The target is a Snf2 family protein from Tetragenococcus muriaticus: MLSFQVSKGTDGFDLSIHYDFDKVYQYYGWALFSGQIVELSAEQMDIYLTMKQLLKRLEKPVITYPQAELSVLFKQVLPLLEKIGEVQVDQQVYQYISNEPLFLRFYLKNVKE

The starting binder is an antibody Fv: VH: QVQLVQSGAEVKKPGESVKVSCKASGYTYTGYYMHWVRQAPGQGLEWMGWIHIGTGNTQYNEKFKGRVTITADKSTSTAYMELSSLRSEDTAVYYCARLTLKSAYWGQGTTVTVSS VL: DIQMTQSPSSLSASVGDRVTITCKASQNIDYRFAWYQQKPGKAPKLLISSATTLQSGVPSRFSGSGSGTDFTLTISSLQPEDFATYFCQQLLVSNYTFGQGTKVEIK

In silico complex, binder last:
């Protein structure tokens, strides 16, 4: 599966794709990954293509989230990416989320719809 | 299907180094992080570090910085953990593991005994 | 580091008893939490992923609950094969930390 990483960047927190598909066959719901065909559901394909389009628009290898948007990253973005790959969050990120009890309460509350 | 097979037990003297191997099979090795975790006798589990096999990127527990080196060989699907300047308190079972939110696969463990 | 504190450190119970083990995280970790069972001489075995998701092949007498900072593992009717040490784990950040363990002894 794909590999994603959250790290501390210069002006925020960088979401990066560490290891990507070699090629995607959207009509078949297939992707080529390390010489193997991987089948993607319609939801998984949509998540992947949306992320790739965003990276293309930003013209950068990462999506940068300001500290004020860490709740969006952890509550909304990471759960989607977990459907198509493995997510690792660098230990340096810990010191920016451990001191915000209100952030974590808001974060949990906003998952409920 | 997913198997992590580690190298055999080691007996070492203080000041020596040990290198433990972990061979992966049954999944696409390069797309995952490999963690190393140790367990001293009668103690809990202690995270040592990880390597992303496909990129070679690593992160280490600061407690072990300077003494631990984690590497991988993509062609053999094998990860390695080397711990240098061994002390008696490094006596433990060392595990490689693929640990995710959805699943966990552990090697069988490698006992490293450090004694004078 | 995120500290994971288990309670109790050990317990004794009879076959058929309901057993409850708790784990407290030093900060909110949402659902990014797991429970493991470990028998002597064996690697840990994942029981519960994402705080509440029972793993395939794990008996239904095991259940997990909680989110945020307070998590509970429940064994509804203890069986002889459940004698083991149980560990919790945070998976919010990659420097994974584990609880100190809870040893369950069966009379």
């Amino acid at each position: 599966m794909l590999s994603f990483q959250v790290s501390k960047g210069t002006d925020g927190f960088d979401l990066s794709i560490h290891y990507d598909f070699d090629k995607v066959y959207q009509y078949y719901g297939w992707a080529l990954f390390s010489g193997q065909i991987v089948e993607l559901s319609a939801e998984q394909m949509d998540i992947y293509l949306t992320m790739k389009q965003l990276l293309k628009r930003l013209e950068k290898p990462v999506i940068t989230y300001p500290q004020a948007e860490l709740s969006v990253l952890f509550k909304q973005v990471l759960p989607l990416l977990e459907k198509i790959g493995e997510v690792q969050v660098d230990q340096q990120v810990y010191q920016y989320i451990s001191n915000e009890p209100l952030f974590l309460r808001f974060y949990l509350k906003n998952v409920k719809e | 299907q997913v198997q992590l097979v580690q190298s055999g037990a080691e007996v070492k003297k203080p000041g020596e180094s040990v290198k433990v191997s972990c061979k992966a099979s049954g999944y696409t090795y390069t797309g995952y992080y490999m963690h190393w975790v140790r367990q001293a006798p009668g103690q809990g589990l202690e995270w040592m570090g990880w390597i992303h096999i496909g990129t070679g990127n690593t992160q280490y527990n600061e407690k072990f910085k300077g003494r631990v080196t984690i590497t991988a060989d993509k062609s053999t699907s094998t990860a390695y953990m080397e711990l240098s300047s061994l002390r008696s308190e490094d006596t433990a079972v060392y595990y490689c593991a693929r640990l995710t939110l959805k699943s966990a696969y552990w090697g069988q463990g490698t006992t490293v005994t450090v004694s004078s | 580091d995120i500290q994971m504190t288990q309670s109790p450190s050990s317990l004794s119970a009879s076959v058929g008893d309901r057993v409850t083990i708790t784990c407290k995280a030093s900060q909110n970790i949402d659902y990014r939490f797991a429970w493991y069972q470990q028998k002597p001489g064996k690697a840990p075995k994942l029981l519960i992923s994402s705080a509440t998701t029972l793993q395939s092949g794990v008996p239904s007498r095991f259940s997990g609950s909680g989110s945020g900072t307070d998590f509970t593992l429940t064994i509804s009717s203890l069986q002889p094969e459940d004698f083991a040490t149980y560990f919790c784990q945070q998976l919010l950040v990659s420097n994974y930390t584990f609880g100190q363990g809870t040893k369950v002894e069966i009379k």

Binder residues are marked heavy or light, and all others belong to the target; numbering is sequential along each chain. The heavy chain mainly meets strands bearing Ser3, His18, Tyr19, Glu86 and Gln88. The light chain pairs with the backbone of Val89 and reaches helices that present Phe74, Tyr94, Ile97 and the acidic Glu82.

All structures and outcomes here come from computation, and none has been measured. Each variant is compared with the best design so far, called the reference.

Q: How would you characterise the impact of light p.Gln27Ile/p.Val93Phe on the bound state?

A: The bound state is predicted to be stabilised. In CDR-L1, light Ile27 keeps glutamine's contact with Tyr94 but not with Ser98. In CDR-L3, light Phe93 retains valine's partners, Val89 and Tyr94, and adds the target's Phe74 and Val93. Fuller coverage of this hydrophobic patch probably helps, although this variant cannot separate the swaps. Both are carried forward.

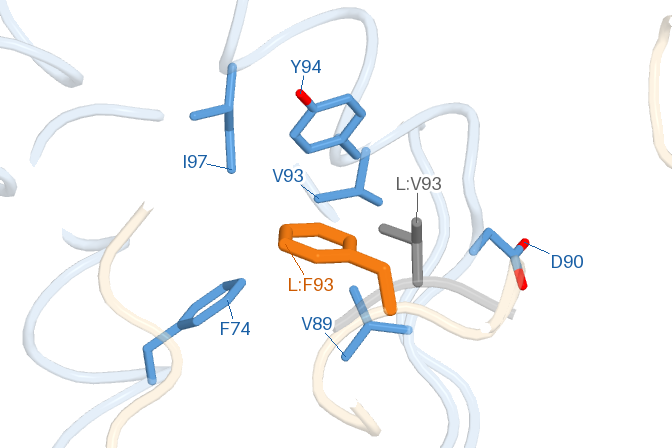
Light p.Val93Phe, old side chain gray and new orange, with target residues including Phe74, Val89 and Tyr94 in blue. Here and below, any dashes link polar atoms that lie close in one sampled model; only those that persist from model to model count as bonds in the text.

Q: Verdict on light p.Tyr96Arg?

A: Beneficial, as modelled. Tyrosine and arginine at this CDR-L3 position both merely graze Gln88, so direct contacts do not explain the gain. Elsewhere, light Ile27 reaches Ile97 and light Ser26 hydrogen-bonds to Tyr94, while some other hydrogen bonds disappear. The swap joins the reference.

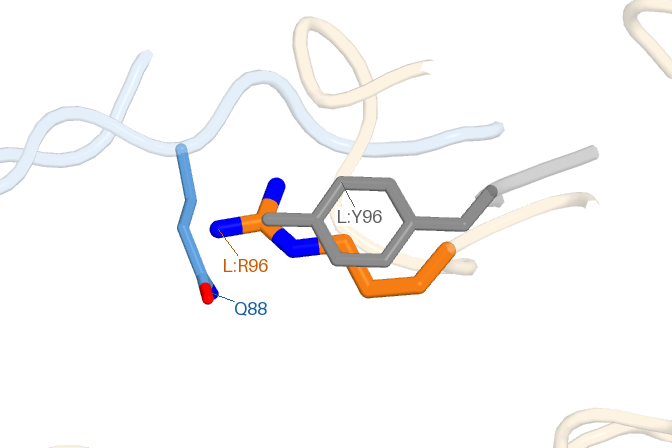
Light p.Tyr96Arg with target Gln88.

Q: By your best estimate, does heavy p.Gly31Asn/light p.Arg96Asn strengthen, weaken or preserve binding?

A: Weakens it greatly, by this estimate. In CDR-H1, heavy Asn31 rests against Tyr19 and Phe33 and hydrogen-bonds to Ser34, all of which glycine only brushes. However, heavy Thr30 loses its bond to Tyr19, and light Asn96 has no lasting target contact. Either swap could be responsible, and neither is kept.

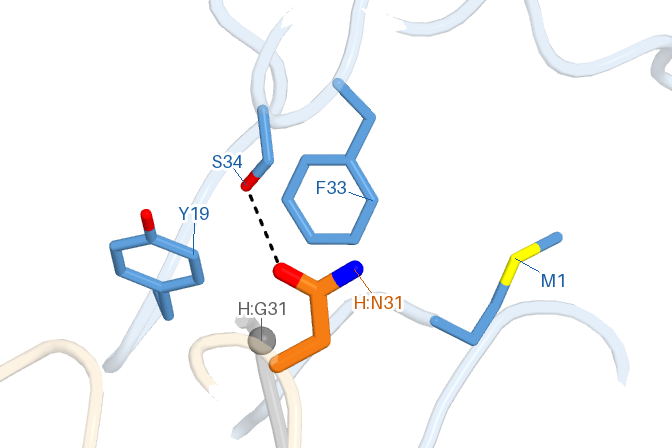
Heavy p.Gly31Asn with target Tyr19, Phe33 and Ser34.

Q: Judge the heavy p.Asn57Ser variant: does binding drop?

A: No, predicted binding holds steady. Asparagine in CDR-H2 lies against His18 and hydrogen-bonds to it, whereas the shorter serine hardly reaches it. That bond appears dispensable, perhaps because other heavy residues also hold His18. The reference stands.

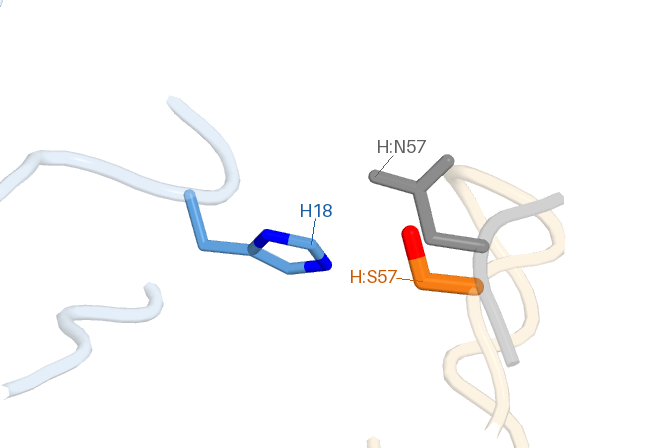
Heavy p.Asn57Ser with target His18.

Q: True or false: light p.Ser94Phe would cost the binder some binding.

A: True, much is predicted to be lost. Light Ser94 sits against Gln88 while its backbone hydrogen-bonds to that of Val89. The variant cannot be placed reliably, so its contacts are unknown; a bulky ring plausibly has no room where two backbones approach so closely.

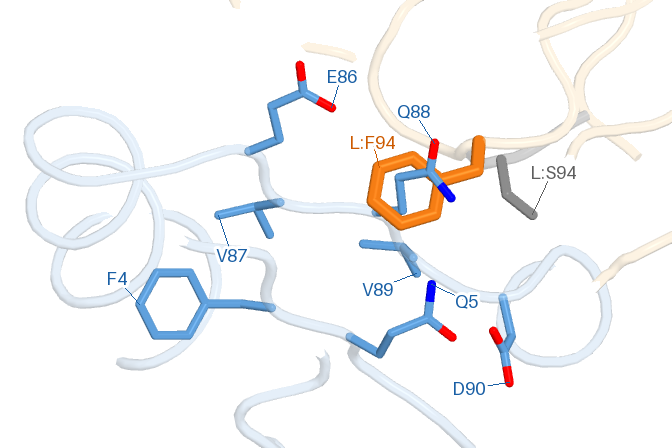
Light p.Ser94Phe laid onto the earlier design's pose, with target Gln88, Val89 and Asp90.

Q: How does heavy p.Tyr33Thr/p.Gly54Leu affect the bound state?

A: The modelled bound state is destabilised. Heavy Tyr33 spans Ser3, His18, Glu86 and Gln88 and hydrogen-bonds to His18; threonine only skims Glu86 and Gln88. Heavy Leu54 adds packing against Tyr19, but heavy Thr30 loses its bond there. Removing the ring is a likely cause, though the swaps are not separated.

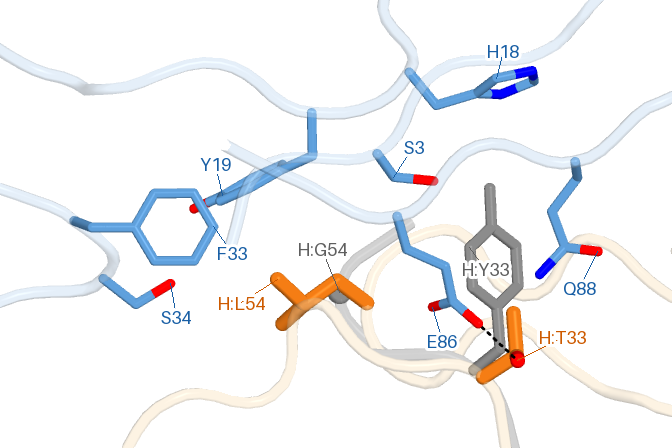
Heavy p.Tyr33Thr/p.Gly54Leu with target Ser3, His18, Tyr19, Glu86 and Gln88.

Q: Verdict on light p.Phe93Gly?

A: Detrimental, in the prediction. Phenylalanine presses against Val89, Tyr94 and Ile97, while glycine, lacking a side chain, leaves only faint contacts. This single swap supports the idea that the ring contributes by covering hydrophobic surface.

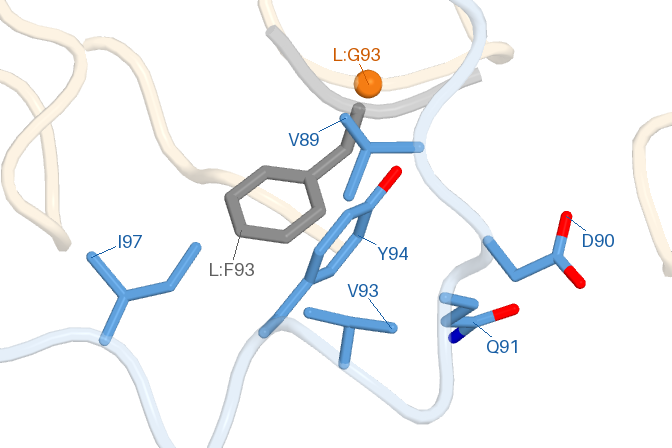
Light p.Phe93Gly with target Val89, Tyr94 and Ile97.

Q: Would you expect heavy p.Gly31Ile/p.Thr100Arg to strengthen, weaken or preserve binding?

A: It weakens sharply, by this estimate. In CDR-H3, heavy Arg100 turns a marginal contact with Glu86 into a salt bridge. Yet heavy Ile31 finds no stable partner, and the hydrogen bonds from heavy Thr30 to Tyr19 and light Leu92 to Val89 vanish. A new charge pair does not guarantee a better interface overall.

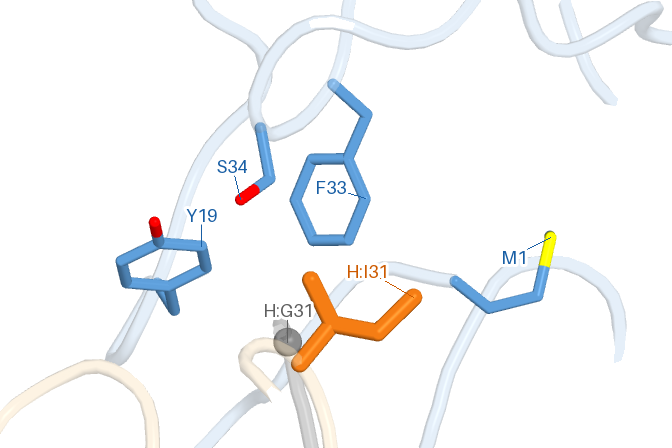
Heavy p.Gly31Ile with target Tyr19, Phe33 and Ser34.

Q: Judge heavy p.Thr55Ser: does binding drop?

A: No, computed binding stays about level. Serine keeps a hydroxyl and the hydrogen bond to His18, while giving up threonine's packing against His18 and Tyr19. The methyl group seems to matter little, and the reference is unchanged.

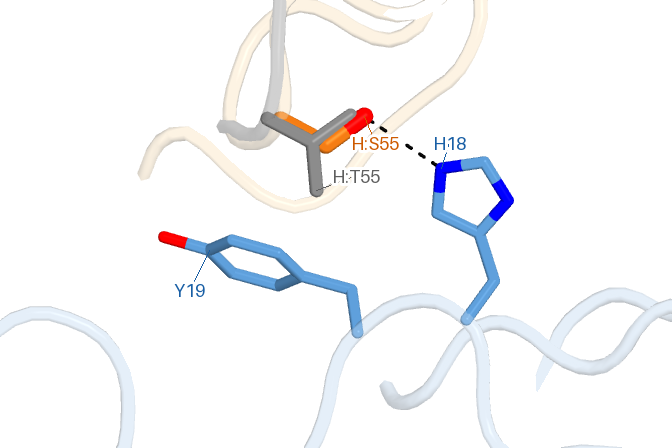
Heavy p.Thr55Ser with target His18 and Tyr19.

Q: True or false: heavy p.Gly31Asn alone would cost some binding.

A: False; binding is predicted to be retained. Like glycine, asparagine here makes only glancing contacts. Its loop trades the Tyr19 hydrogen bond for backbone bonds to Met1. The swap is not adopted, but it points to light p.Arg96Asn as the likely liability in the earlier pair.

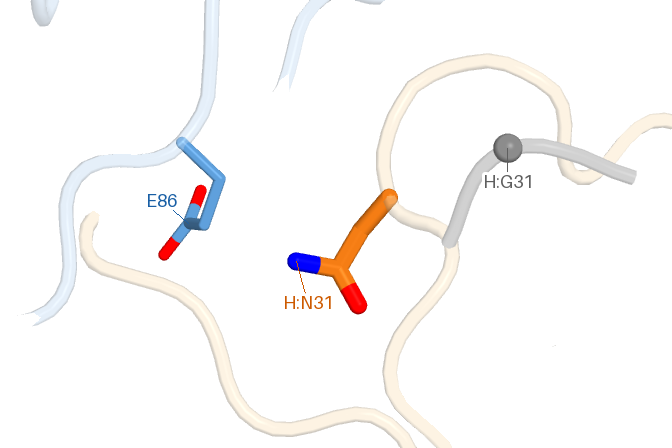
Heavy p.Gly31Asn with target Glu86, the old binder laid onto the new pose.

Q: What is the impact of light p.Arg32Leu on the bound state?

A: It is strongly destabilised in the model. Light Arg32, in CDR-L1, forms a salt bridge with Glu82 that uncharged leucine cannot make. Losing it may contribute, but no dependable structure emerges to show the new contacts.

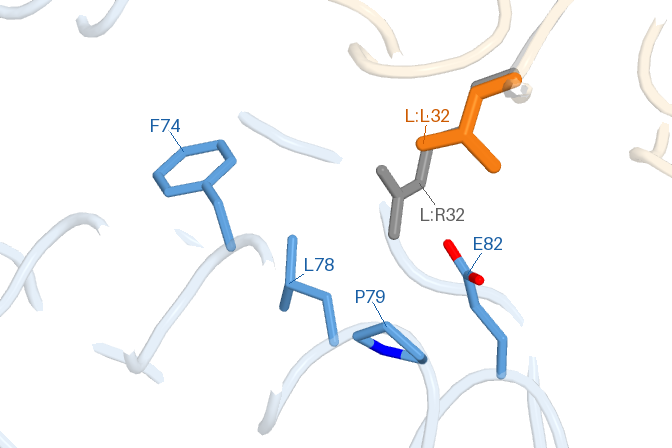
Light p.Arg32Leu laid onto the earlier design's pose, with target Phe74, Leu78 and Glu82.

Q: Verdict on heavy p.Thr30Leu?

A: Neutral, as computed, so the reference stays. Leucine gives up threonine's hydrogen bond to Tyr19 and just brushes Phe33 and Ser34. That bond therefore looks optional, and its loss alone is unlikely to explain the earlier setbacks.

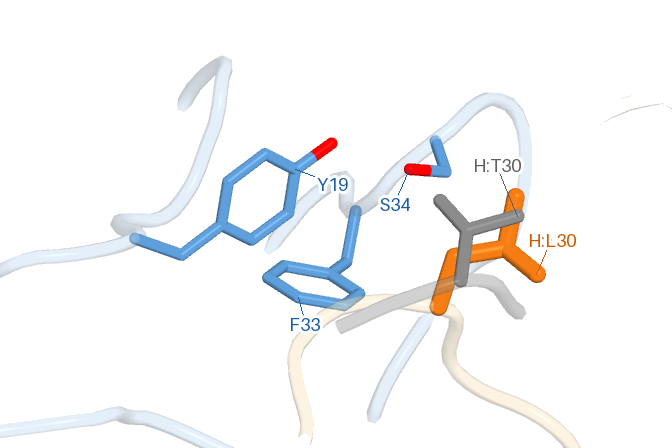
Heavy p.Thr30Leu with target Tyr19, Phe33 and Ser34.

Q: Your best estimate: does light p.Arg32Lys strengthen, weaken or preserve binding?

A: Weakens it markedly, by this prediction. Lysine still forms the salt bridge with Glu82, but light Tyr31 loses its packing there, and light Leu92 loses both its packing and its backbone bond with Val89. Charge alone seems insufficient; arginine's broad, flat tip may help position the surrounding loops.

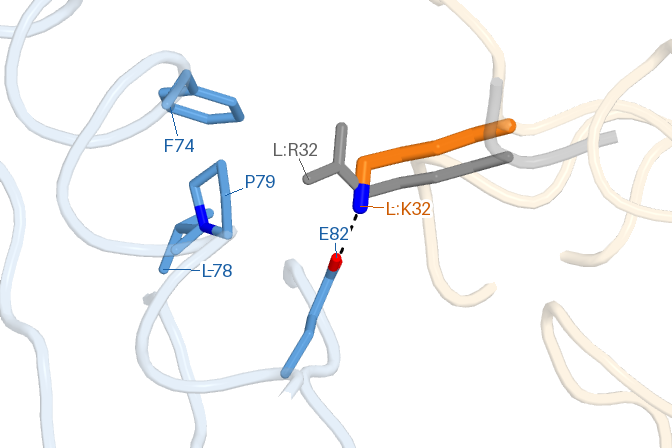
Light p.Arg32Lys with target Phe74, Leu78 and Glu82.

Q: Judge light p.Ile27Gln: does binding drop?

A: Yes, predicted binding drops steeply. Isoleucine nestles among Tyr94, Ile97, Ser98 and Phe103. The restored glutamine still touches Tyr94 and Ile97, even bonding to their backbones, but no longer packs against Ser98 or Phe103. Nonpolar packing appears to be worth more here than hydrogen bonds.

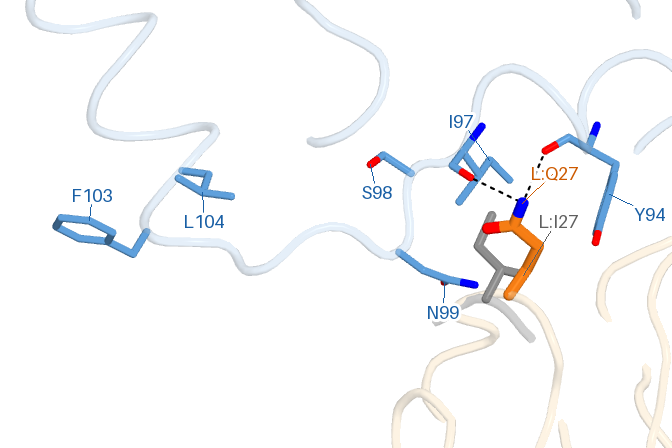
Light p.Ile27Gln with target Tyr94, Ile97, Ser98 and Phe103.

Q: True or false: heavy p.Tyr33Phe/light p.Arg32Tyr would cost some binding.

A: True, the computed loss is large. Heavy Phe33 lacks tyrosine's hydroxyl, the likely partner of His18, and light Tyr32 lacks the charge that pairs with Glu82. The variant has no trustworthy placement. Earlier swaps make light position 32 suspect, leaving the hydroxyl's value unresolved.

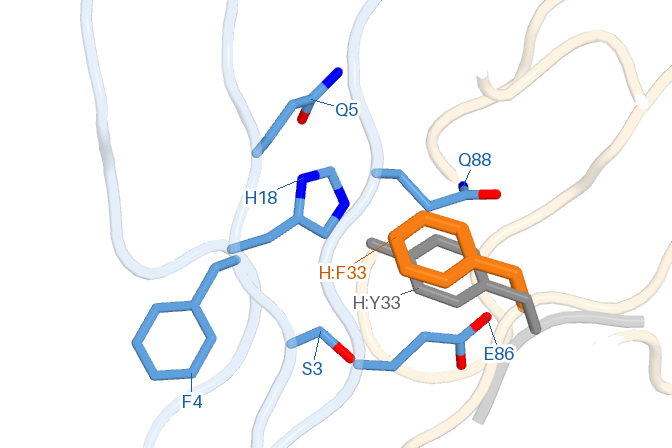
Heavy p.Tyr33Phe with target Ser3, His18, Glu86 and Gln88.

Q: How would you characterise the bound state after light p.Phe93Tyr?

A: It is predicted to be greatly destabilised. Tyrosine keeps the ring's contacts, adds the target's Val93 and hydrogen-bonds to the Tyr94 backbone. Meanwhile, light Leu92 lets go of Val89 and light Ser26 loses its bond to Tyr94. Accommodating the hydroxyl may shift these neighbours.

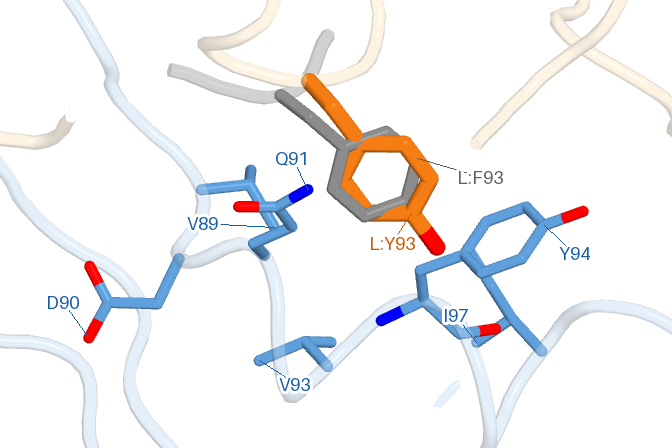
Light p.Phe93Tyr with target Val89, Val93, Tyr94 and Ile97.

Q: Verdict on light p.Arg96Leu?

A: Highly detrimental, as modelled. Arginine's slight touch on Gln88 disappears, as do the contacts of light Ser26 with Tyr94 and light Ile27 with Ile97, both of which arrive with arginine. An indirect role is plausible, since its own contacts cannot explain so large a change.

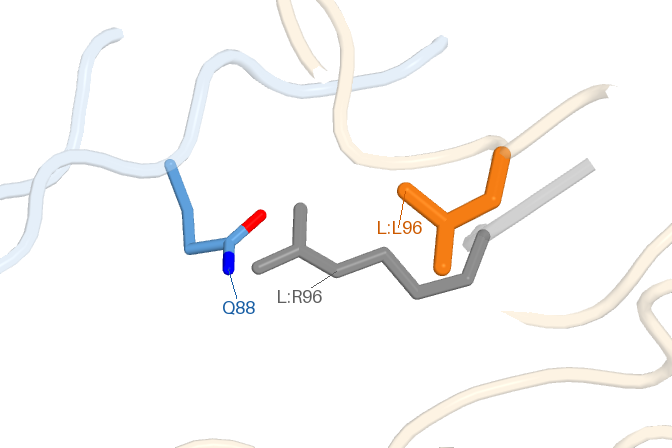
Light p.Arg96Leu with target Gln88.

The best design overall, predicted to be far better than the start, carries light p.Gln27Ile/p.Val93Phe/p.Tyr96Arg: VH: QVQLVQSGAEVKKPGESVKVSCKASGYTYTGYYMHWVRQAPGQGLEWMGWIHIGTGNTQYNEKFKGRVTITADKSTSTAYMELSSLRSEDTAVYYCARLTLKSAYWGQGTTVTVSS VL: DIQMTQSPSSLSASVGDRVTITCKASINIDYRFAWYQQKPGKAPKLLISSATTLQSGVPSRFSGSGSGTDFTLTISSLQPEDFATYFCQQLLFSNRTFGQGTKVEIK

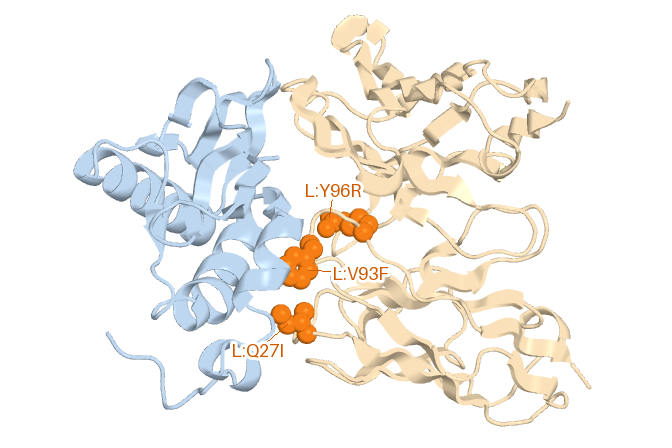
The final complex, target pale blue and binder pale orange, with side chains that differ from the start as orange spheres.

The predictions favor nonpolar side chains around target Tyr94 and Ile97: isoleucine at light 27 and phenylalanine at light 93. They prefer arginine at light 32, opposite Glu82, and at light 96, for less clear reasons. Small light Ser94 suits the backbone pairing with Val89, and heavy 33 probably needs its aromatic ring across the strands. Heavy 30, 31, 55 and 57 tolerate the single swaps tried.

They disfavor bulk at light 94, glycine or tyrosine at light 93, glutamine at light 27, and even lysine at light 32. They also argue against adding a hydrogen bond or salt bridge at the expense of the backbone pairing between CDR-L3 and Val89.